Student: How does an antibody grip a surface where acidic and basic side chains sit among small hydrophobic patches? That is the problem posed by this C-type lysozyme inhibitor domain-containing protein from Bacteroidota.

The target is: MRHTYLFVLLTFVATSISTSCIKEKETQPMSCVLETANAVFTEASIEVTYTLEVSGDYQVASFYYYDETGKVIIENPTGPSSITVALTNQKLLKAGAEGSVKTGAMKVSYTAQTNTNLYTGSDQCVQTTQ

The starting antibody Fv is: VH: EVQLVESGGALVQPGRSLRLSCAASGFTFSSYAMHWVRQAPGKGLEWVSGITGSSSRTGYADSVKGRFTISRDNAKNSLYLQVNSLRAEDTALYYCVKLDFRNTGSDNAGYYLAYWGQGTLVTVSS VL: DIVMTQFPLSLPVTPGEPASISCRSSQSSPFSSSDAELDWYLQKPGQSPQLLIYLAENRASGVPDRFSGSGSGTDFTLKISRVEAEDVGVYYCMQDERWPTFGQGTRLEIK

Predicted structure:
């Protein structure tokens, strides 16, 4: 006499509880590509100050400005930066930066004050928690 | 008229030194970055060194770093390259080059190697 | 150092036909740039180099319309729509985002 197996498969319907509705929303990094408009001064000489400003949760891959050799690049700056360049004979005024922000800001700018003119330019990237 | 006249190239033995000179005229020398670019016989162009108008920044190709020194004398309108510990691979025509700026509008402004001298020949041979 | 690589290194061309020269940078620029800091130079036989194209696409003064430049990032192209006998020489790309770096050169010849 052989025992005949009757398997009763009891299927448990497991109600899966989605965990997605209890996860808090995380702010994703926003890519930032900053560049001031080109400007050319008319004075025989000027002194221009190029500025990188940062706040909050940021990463800066590069900051650049122009001197009389062309583009000068600072890779991976560790924080805000301010660089003053003496220029002569109509050179380019321009700065830029590349990086990202989560909740924070990156800003590039230049300023040159002369007796007759004020040269400014800026660009910025801002992300808030809203 | 911009003029750049190089001098000081010679035939020398390996390990020797030379001083290359470039006399500049026709522009405000101190206002412009200057470069040395070399070309070995039958070969391409190689940037060697550069210097800002005030000498505040200098740069060198890896092949010459530690052996070559760029300098300028703005009172004499002269650019120099001290070339030490010369090797056979330094054999080349050495050009003095002026960086220039072109502005055809805000979006078309840039820097480029505008004026080249005739070159001075350095030959390193035993 | 940044390496600039040109293709082809030798370019024999029949007069009146188009030519194309490629230039590639060894580094993807981590720097934003709407202005690609890439120039093209021509060295005619027995002459010093002369500027053809600046900022990747802008013709220098006196350069014929048959020359055009394009590209961004790491890849750039110089095109000659109809090659003329006076176009013979060696073409160099050059980047200037740190210190100048030249490509190896492309020798254009009439075949």
């Amino acid at each position: 006499m052989r025992h005949t197996y009757l398997f009763v498969l009891l299927t448990f319907v497991a109600t899966s509880i989605s965990t997605s509705c209890i996860k808090e929303k995380e702010t994703q990094p926003m890519s930032c590509v900053l560049e001031t408009a080109n400007a050319v001064f008319t004075e025989a000489s000027i002194e221009v100050t190029y500025t990188l400003e940062v706040s909050g949760d940021y990463q800066v891959a590069s900051f650049y400005y122009y001197d009389e050799t062309g583009k000068v690049i600072i890779e991976n700056p560790t924080g805000p930066s301010s660089i003053t360049v003496a220029l002569t004979n109509q050179k380019l005024l321009k700065a830029g930066a590349e990086g990202s922000v989560k909740t924070g800001a990156m800003k590039v700018s230049y300023t040159a004050q002369t007796n007759t003119n004020l040269y400014t330019g800026s660009d910025q990237c801002v992300q808030t928690t809203q | 008229e911009v003029q750049l006249v190089e001098s000081g190239g010679a035939l020398v033995q390996p390990g020797r030194s030379l001083r290359l000179s470039c006399a500049a005229s026709g522009f405000t020398f101190s206002s412009y970055a200057m470069h040395w670019v070399r070309q070995a016989p039958g070969k391409g162009l190689e940037w060697v060194s550069g210097i800002t108008g005030s000498s505040s920044r200098t740069g060198y190709a890896d092949s010459v770093k530690g052996r070559f020194t760029i300098s300028r004398d703005n009172a004499k309108n002269s650019l120099y390259l001290q070339v030490n510990s010369l090797r056979a691979e330094d054999t080349a025509l050495y050009y003095c080059v002026k960086l220039d700026f072109r502005n055809t509008g805000s979006d078309n402004a840039g820097y480029y190697l505008a004026y080249w001298g005739q070159g001075t020949l350095v030959t390193v041979s035993s | 150092d940044i390496v600039m690589t040109q293709f082809p290194l030798s370019l024999p061309v029949t007069p009146g036909e188009p030519a194309s020269i490629s230039c590639r940078s060894s580094q993807s620029s981590p720097f934003s740039s709407s202005d690609a800091e890439l120039d093209w130079y021509l060295q005619k036989p027995g002459q010093s180099p002369q500027l053809l194209i600046y900022l990747a696409e802008n013709r220098a003064s006196g350069v014929p319309d048959r020359f055009s430049g394009s590209g961004s990032g790491t890849d750039f192209t110089l095109k000659i729509s109809r090659v003329e006998a006076e176009d013979v020489g060696v073409y160099y790309c050059m980047q200037d985002e740190r210190w100048p770096t030249f490509g190896q050169g492309t020798r254009l010849e009439i075949k």

Tutor: It has to match charge and shape together. All structures and outcomes here come from a prediction model, not from measurement. HC and LC mark the antibody's heavy and light chains, each numbered sequentially. Every variant is made from the incumbent, the best design so far, and compared with it.

Student: What does HC Phe101Trp + LC Trp99Gln do?

Tutor: Predicted affinity decreases sharply. HC Phe101 originally lies against target Val40, Gln90, Lys91 and Leu92, and LC Trp99 against target Thr69. The variant cannot be placed reliably, so crowding at the first site and lost packing at the second are only possibilities.

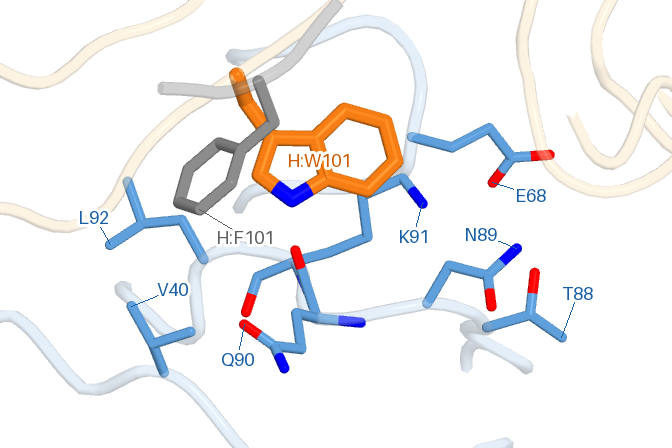
HC Phe101Trp near target Val40, Gln90, Lys91 and Leu92, with the old side chain gray, the new orange and the target blue. The close-ups each come from a single predicted structure, whose polar contacts are dashed; the text counts only contacts that most of the models share.

Student: And HC Asp107Leu + LC Pro100Arg?

Tutor: The calculation favors it, making it the incumbent. HC position 107 only grazes target Asn38 with either residue. LC Arg100, however, hydrogen-bonds to the backbone of target Thr69, where proline had no lasting contact. That new donor plausibly helps, though the changes come together.

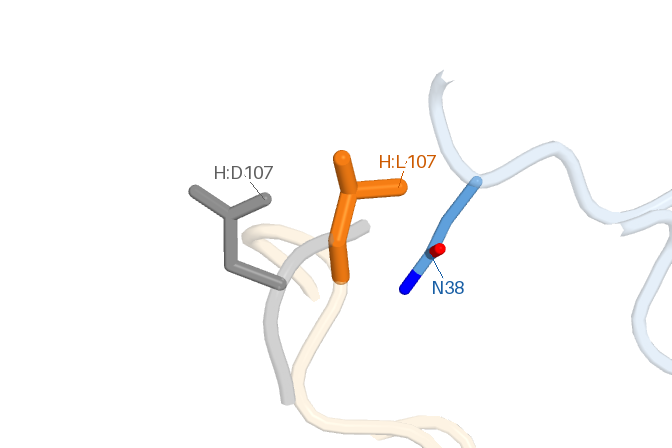
HC Asp107Leu beside target Asn38.

Student: What about HC Arg57Tyr?

Tutor: It is predicted to be very damaging. The arginine forms a salt bridge with target Asp67 and rests against target Val72. No dependable pose emerges with tyrosine, probably because a neutral ring cannot replace that charge pairing.

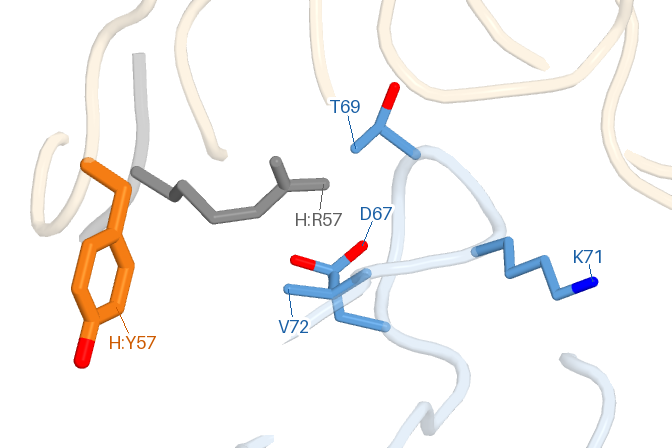
HC Arg57Tyr with target Asp67, Thr69 and Val72.

Student: How does HC Phe101Leu + HC Ser106Pro fare?

Tutor: Predicted affinity increases, and both changes carry forward. Leucine keeps the packing against target Val40, Lys91 and Leu92, giving up Gln90. HC Pro106 gains a backbone hydrogen bond to target Asn38 that serine lacked. A better fit or a stiffer loop could explain the gain.

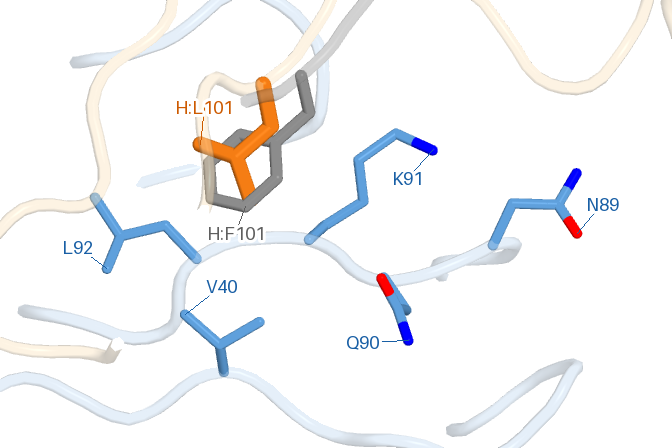
HC Phe101Leu among target Val40, Gln90, Lys91 and Leu92.

Student: Suppose HC Leu107Asp restores the aspartate?

Tutor: That is predicted to be advantageous and joins the incumbent. Both residues merely brush target Asn38, so contacts do not explain it; perhaps aspartate suits an exposed position. It also suggests that LC Pro100Arg drove the earlier paired gain.

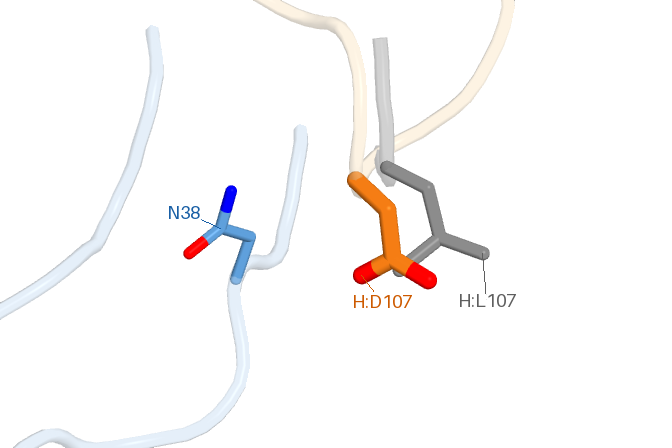
HC Leu107Asp next to target Asn38.

Student: What happens with HC Thr52Tyr + LC Phe31Leu?

Tutor: The calculation strongly disfavors it. In the incumbent, HC Thr52 nestles against target Glu68 and Thr69, and LC Phe31 against target Tyr64 and Glu98. Tyrosine may be too bulky, or leucine may cover too little, but the variant's placement is too uncertain to tell.

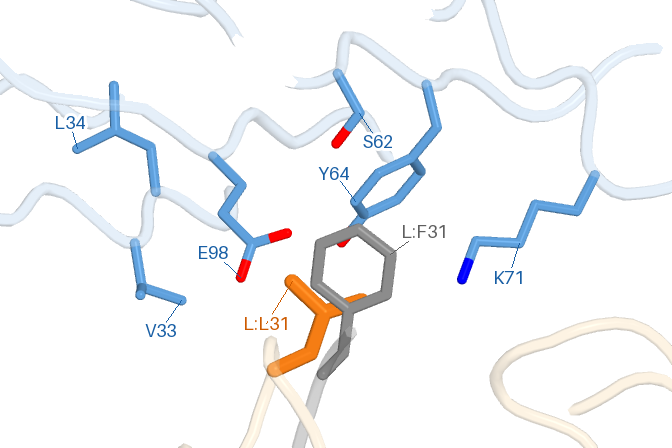
LC Phe31Leu with target Ser62, Tyr64 and Glu98.

Student: And HC Leu99Thr + LC Asp35Asn?

Tutor: Predicted affinity decreases. LC Asn35 removes a like-charge approach to target Glu35 and hydrogen-bonds to target Tyr64, Lys71 and Lys94, but gives up the salt bridge to Lys94. HC Thr99 loses leucine's packing on target Thr69, and HC Leu101 loses target Lys91. The new polar contacts apparently do not repay such losses.

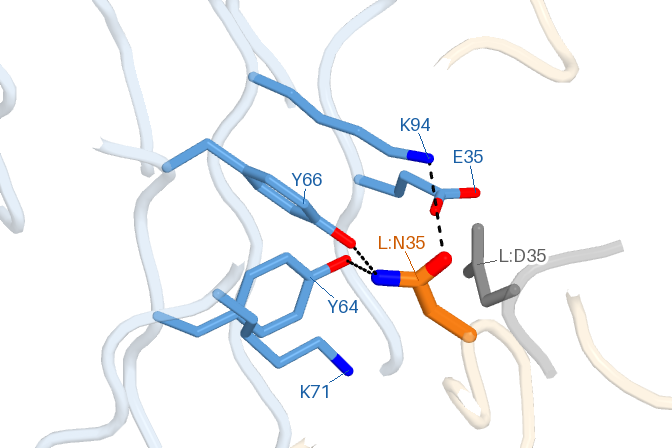
LC Asp35Asn among target Glu35, Tyr64, Lys71 and Lys94.

Student: What of HC Ala33Lys + HC Arg57Ser?

Tutor: This pair is predicted to be severely damaging, and no trustworthy pose results. HC Ala33 sits against target Glu68 and Thr69, where lysine may not fit despite its complementary charge. Serine also cannot keep arginine's salt bridge to target Asp67. Either could be responsible.

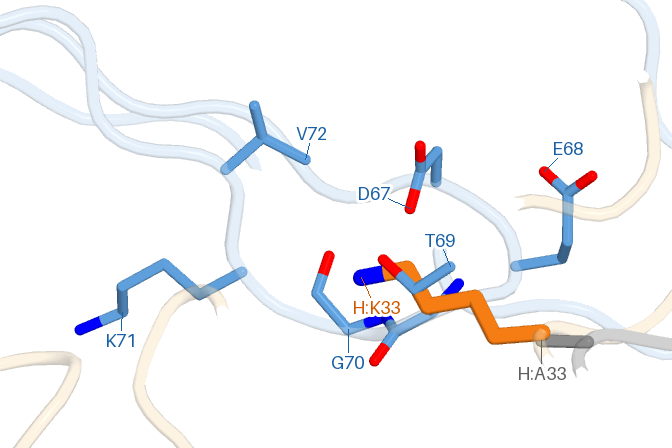
HC Ala33Lys beside target Asp67, Glu68 and Thr69.

Student: How about LC Asp96Asn?

Tutor: Predicted affinity is about the same, so the incumbent stays. Either residue only skims target Lys71, which suggests the charge matters little. LC Glu37 stops packing against that lysine, at no evident cost.

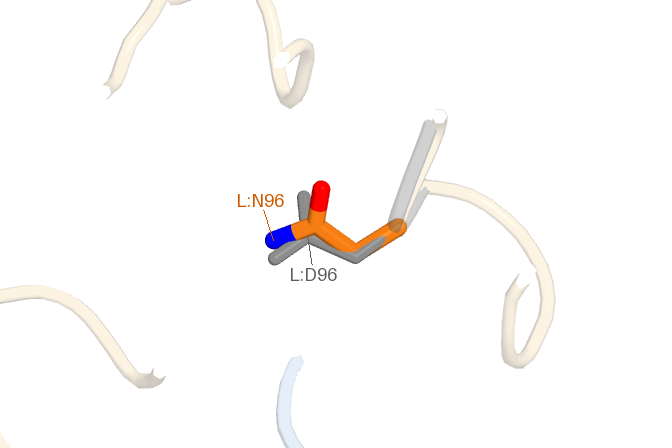
LC Asp96Asn, with no target residue close enough to draw.

Student: And LC Glu57Ser?

Tutor: It is predicted to be tolerated, without a gain, and is not kept. Neither residue holds a contact with the target, which fits the indifference.

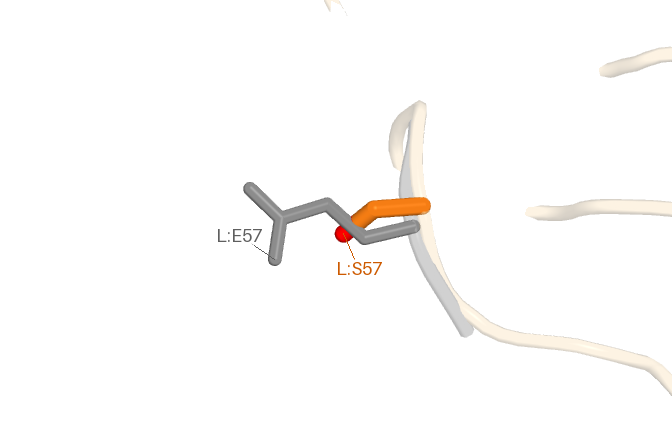
LC Glu57Ser, with no target residue within drawing range.

Student: What comes of HC Ile51Tyr + HC Pro106Gln + HC Asp107Thr + LC Arg98Tyr?

Tutor: Predicted affinity decreases steeply, leaving no reliable pose. LC Arg98 had packed against target Ile73 and paired with target Glu75, a salt bridge tyrosine cannot make. HC Pro106 had its backbone bond to target Asn38, while HC Ile51 and Asp107 hardly reached the target. No single change can be blamed.

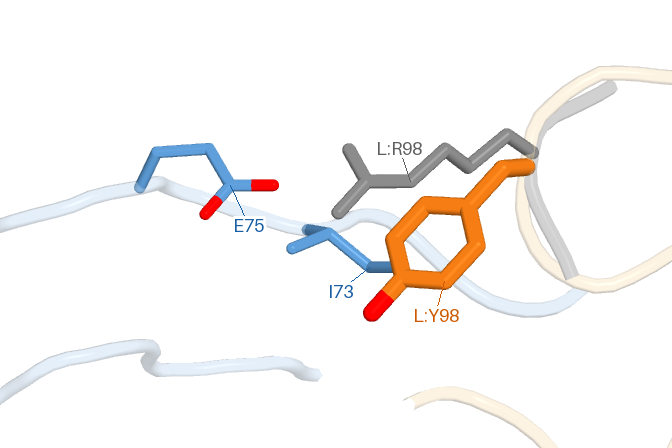
LC Arg98Tyr with target Ile73 and Glu75.

Student: What does HC Gly53Tyr do?

Tutor: It is heavily disfavored by the calculation. The backbone hydrogen bond to target Glu68 survives, and the ring adds contacts with target Glu68, Ala86 and Thr88. Yet the pose shifts, and HC Ser31 loses its hydrogen bond to target Thr88. Making room for the ring seems to disturb the surrounding fit.

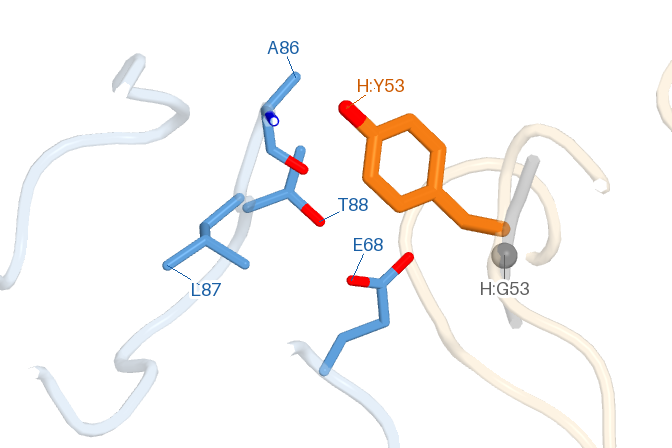
HC Gly53Tyr near target Glu68, Ala86 and Thr88.

Student: And HC Ala33Lys + HC Asn103Val + LC Asp96Tyr + LC Glu97Ser?

Tutor: These are predicted to be damaging together. The antibody adopts a different pose: HC Lys33 pairs with target Asp123, away from alanine's place by Glu68, and HC position 103 moves from target Val40 to Tyr119. LC Glu97's salt bridge to target Lys71 is gone, and LC Tyr96 finds no stable partner. The original fit is apparently no longer supported.

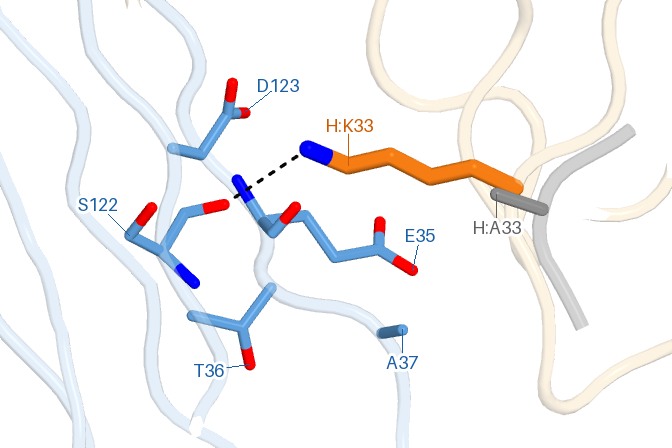
HC Ala33Lys with target Ser122 and Asp123.

Student: How does HC Leu101Ile + LC Glu37Leu compare?

Tutor: There is a large decrease in predicted affinity, and the placement becomes uncertain. Leucine cannot reproduce LC Glu37's hydrogen bond to target Tyr66. Isoleucine, branching nearer the backbone, may also fit target Val40, Lys91 and Leu92 less well than HC Leu101. These effects cannot be separated.

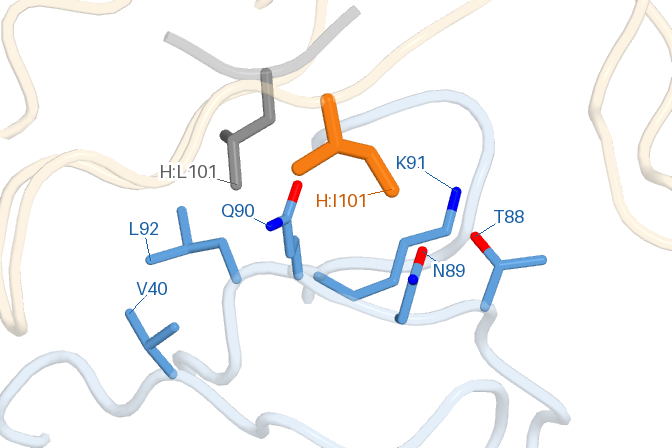
HC Leu101Ile among target Val40, Lys91 and Leu92.

Student: What about HC Asn103Ile?

Tutor: The calculation strongly disfavors it. Both residues lie against target Val40, but HC Leu101 now loses that valine. HC Ser31 also loses hydrogen bonds to target Asn89 and Lys91, although others form nearby. The branched side chain may unsettle its neighbors, even beside a hydrophobic partner.

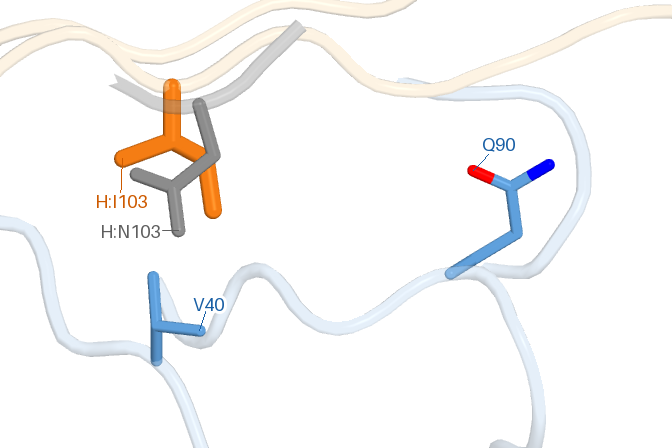
HC Asn103Ile beside target Val40 and Gln90.

Student: And HC Arg102Leu + LC Pro30Asp + LC Glu57Ser + LC Asp96Asn?

Tutor: Predicted affinity increases, and all four enter the incumbent. None of these positions engages the target firmly, before or after. Elsewhere, LC Glu37 regains packing on target Tyr66, while HC Pro106 loses its bond to target Asn38 and LC Phe31 leaves target Tyr64. Contacts offer no clear explanation. LC Glu57Ser and LC Asp96Asn were each neutral alone, pointing to the other changes or to the combination.

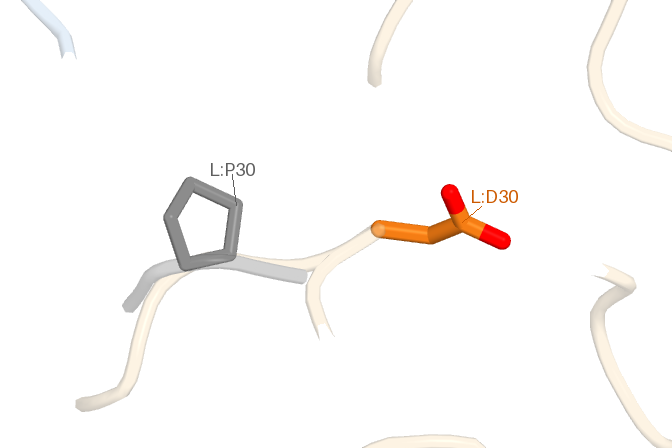
LC Pro30Asp, with no target residue near enough to show.

Student: Which design is best overall?

Tutor: That variant, with a confidently modelled interface and predicted affinity far above the start. It carries HC Phe101Leu + HC Arg102Leu + HC Ser106Pro + LC Pro30Asp + LC Glu57Ser + LC Asp96Asn + LC Pro100Arg.

Its sequence is: VH: EVQLVESGGALVQPGRSLRLSCAASGFTFSSYAMHWVRQAPGKGLEWVSGITGSSSRTGYADSVKGRFTISRDNAKNSLYLQVNSLRAEDTALYYCVKLDLLNTGPDNAGYYLAYWGQGTLVTVSS VL: DIVMTQFPLSLPVTPGEPASISCRSSQSSDFSSSDAELDWYLQKPGQSPQLLIYLASNRASGVPDRFSGSGSGTDFTLKISRVEAEDVGVYYCMQNERWRTFGQGTRLEIK

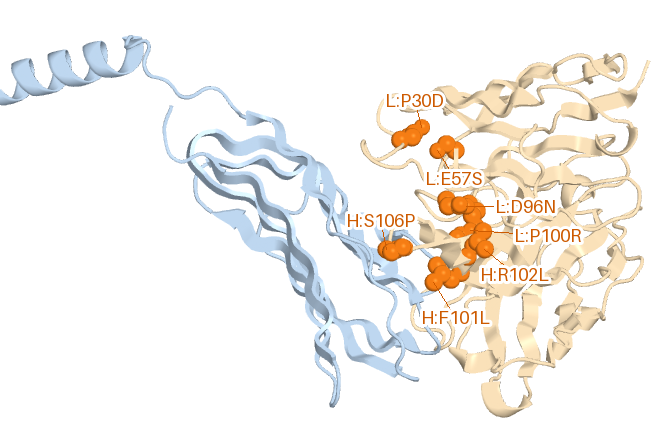
The final complex, with the target pale blue, the binder pale orange and side chains that differ from the start as orange spheres.

Student: So what does this target want from a binder?

Tutor: The predictions favor a close fit around target Asp67 to Gly70. That means compact residues at HC Ala33, Thr52 and Gly53, hydrophobic HC Leu99 and LC Trp99 against target Thr69, and a donor, LC Arg100, for that threonine's backbone. Matched charges flank them: HC Arg57 with target Asp67, LC Glu97 with target Lys71, and LC Arg98 with target Glu75.

They also favor HC Leu101 on target Val40, Lys91 and Leu92, with HC Asn103 nearby, and hydrogen bonds from HC Ser31 and LC Glu37. Aromatic HC Tyr111 spans target Tyr66 and Leu92, though no variant tests it.

The clearest things to avoid, each predicted from a single change, are tyrosine at HC positions 53 or 57 and isoleucine at HC position 103. The other preferences rest on combined changes or modelled contacts and are less certain. Added contacts seem to be of little use when they displace the existing fit.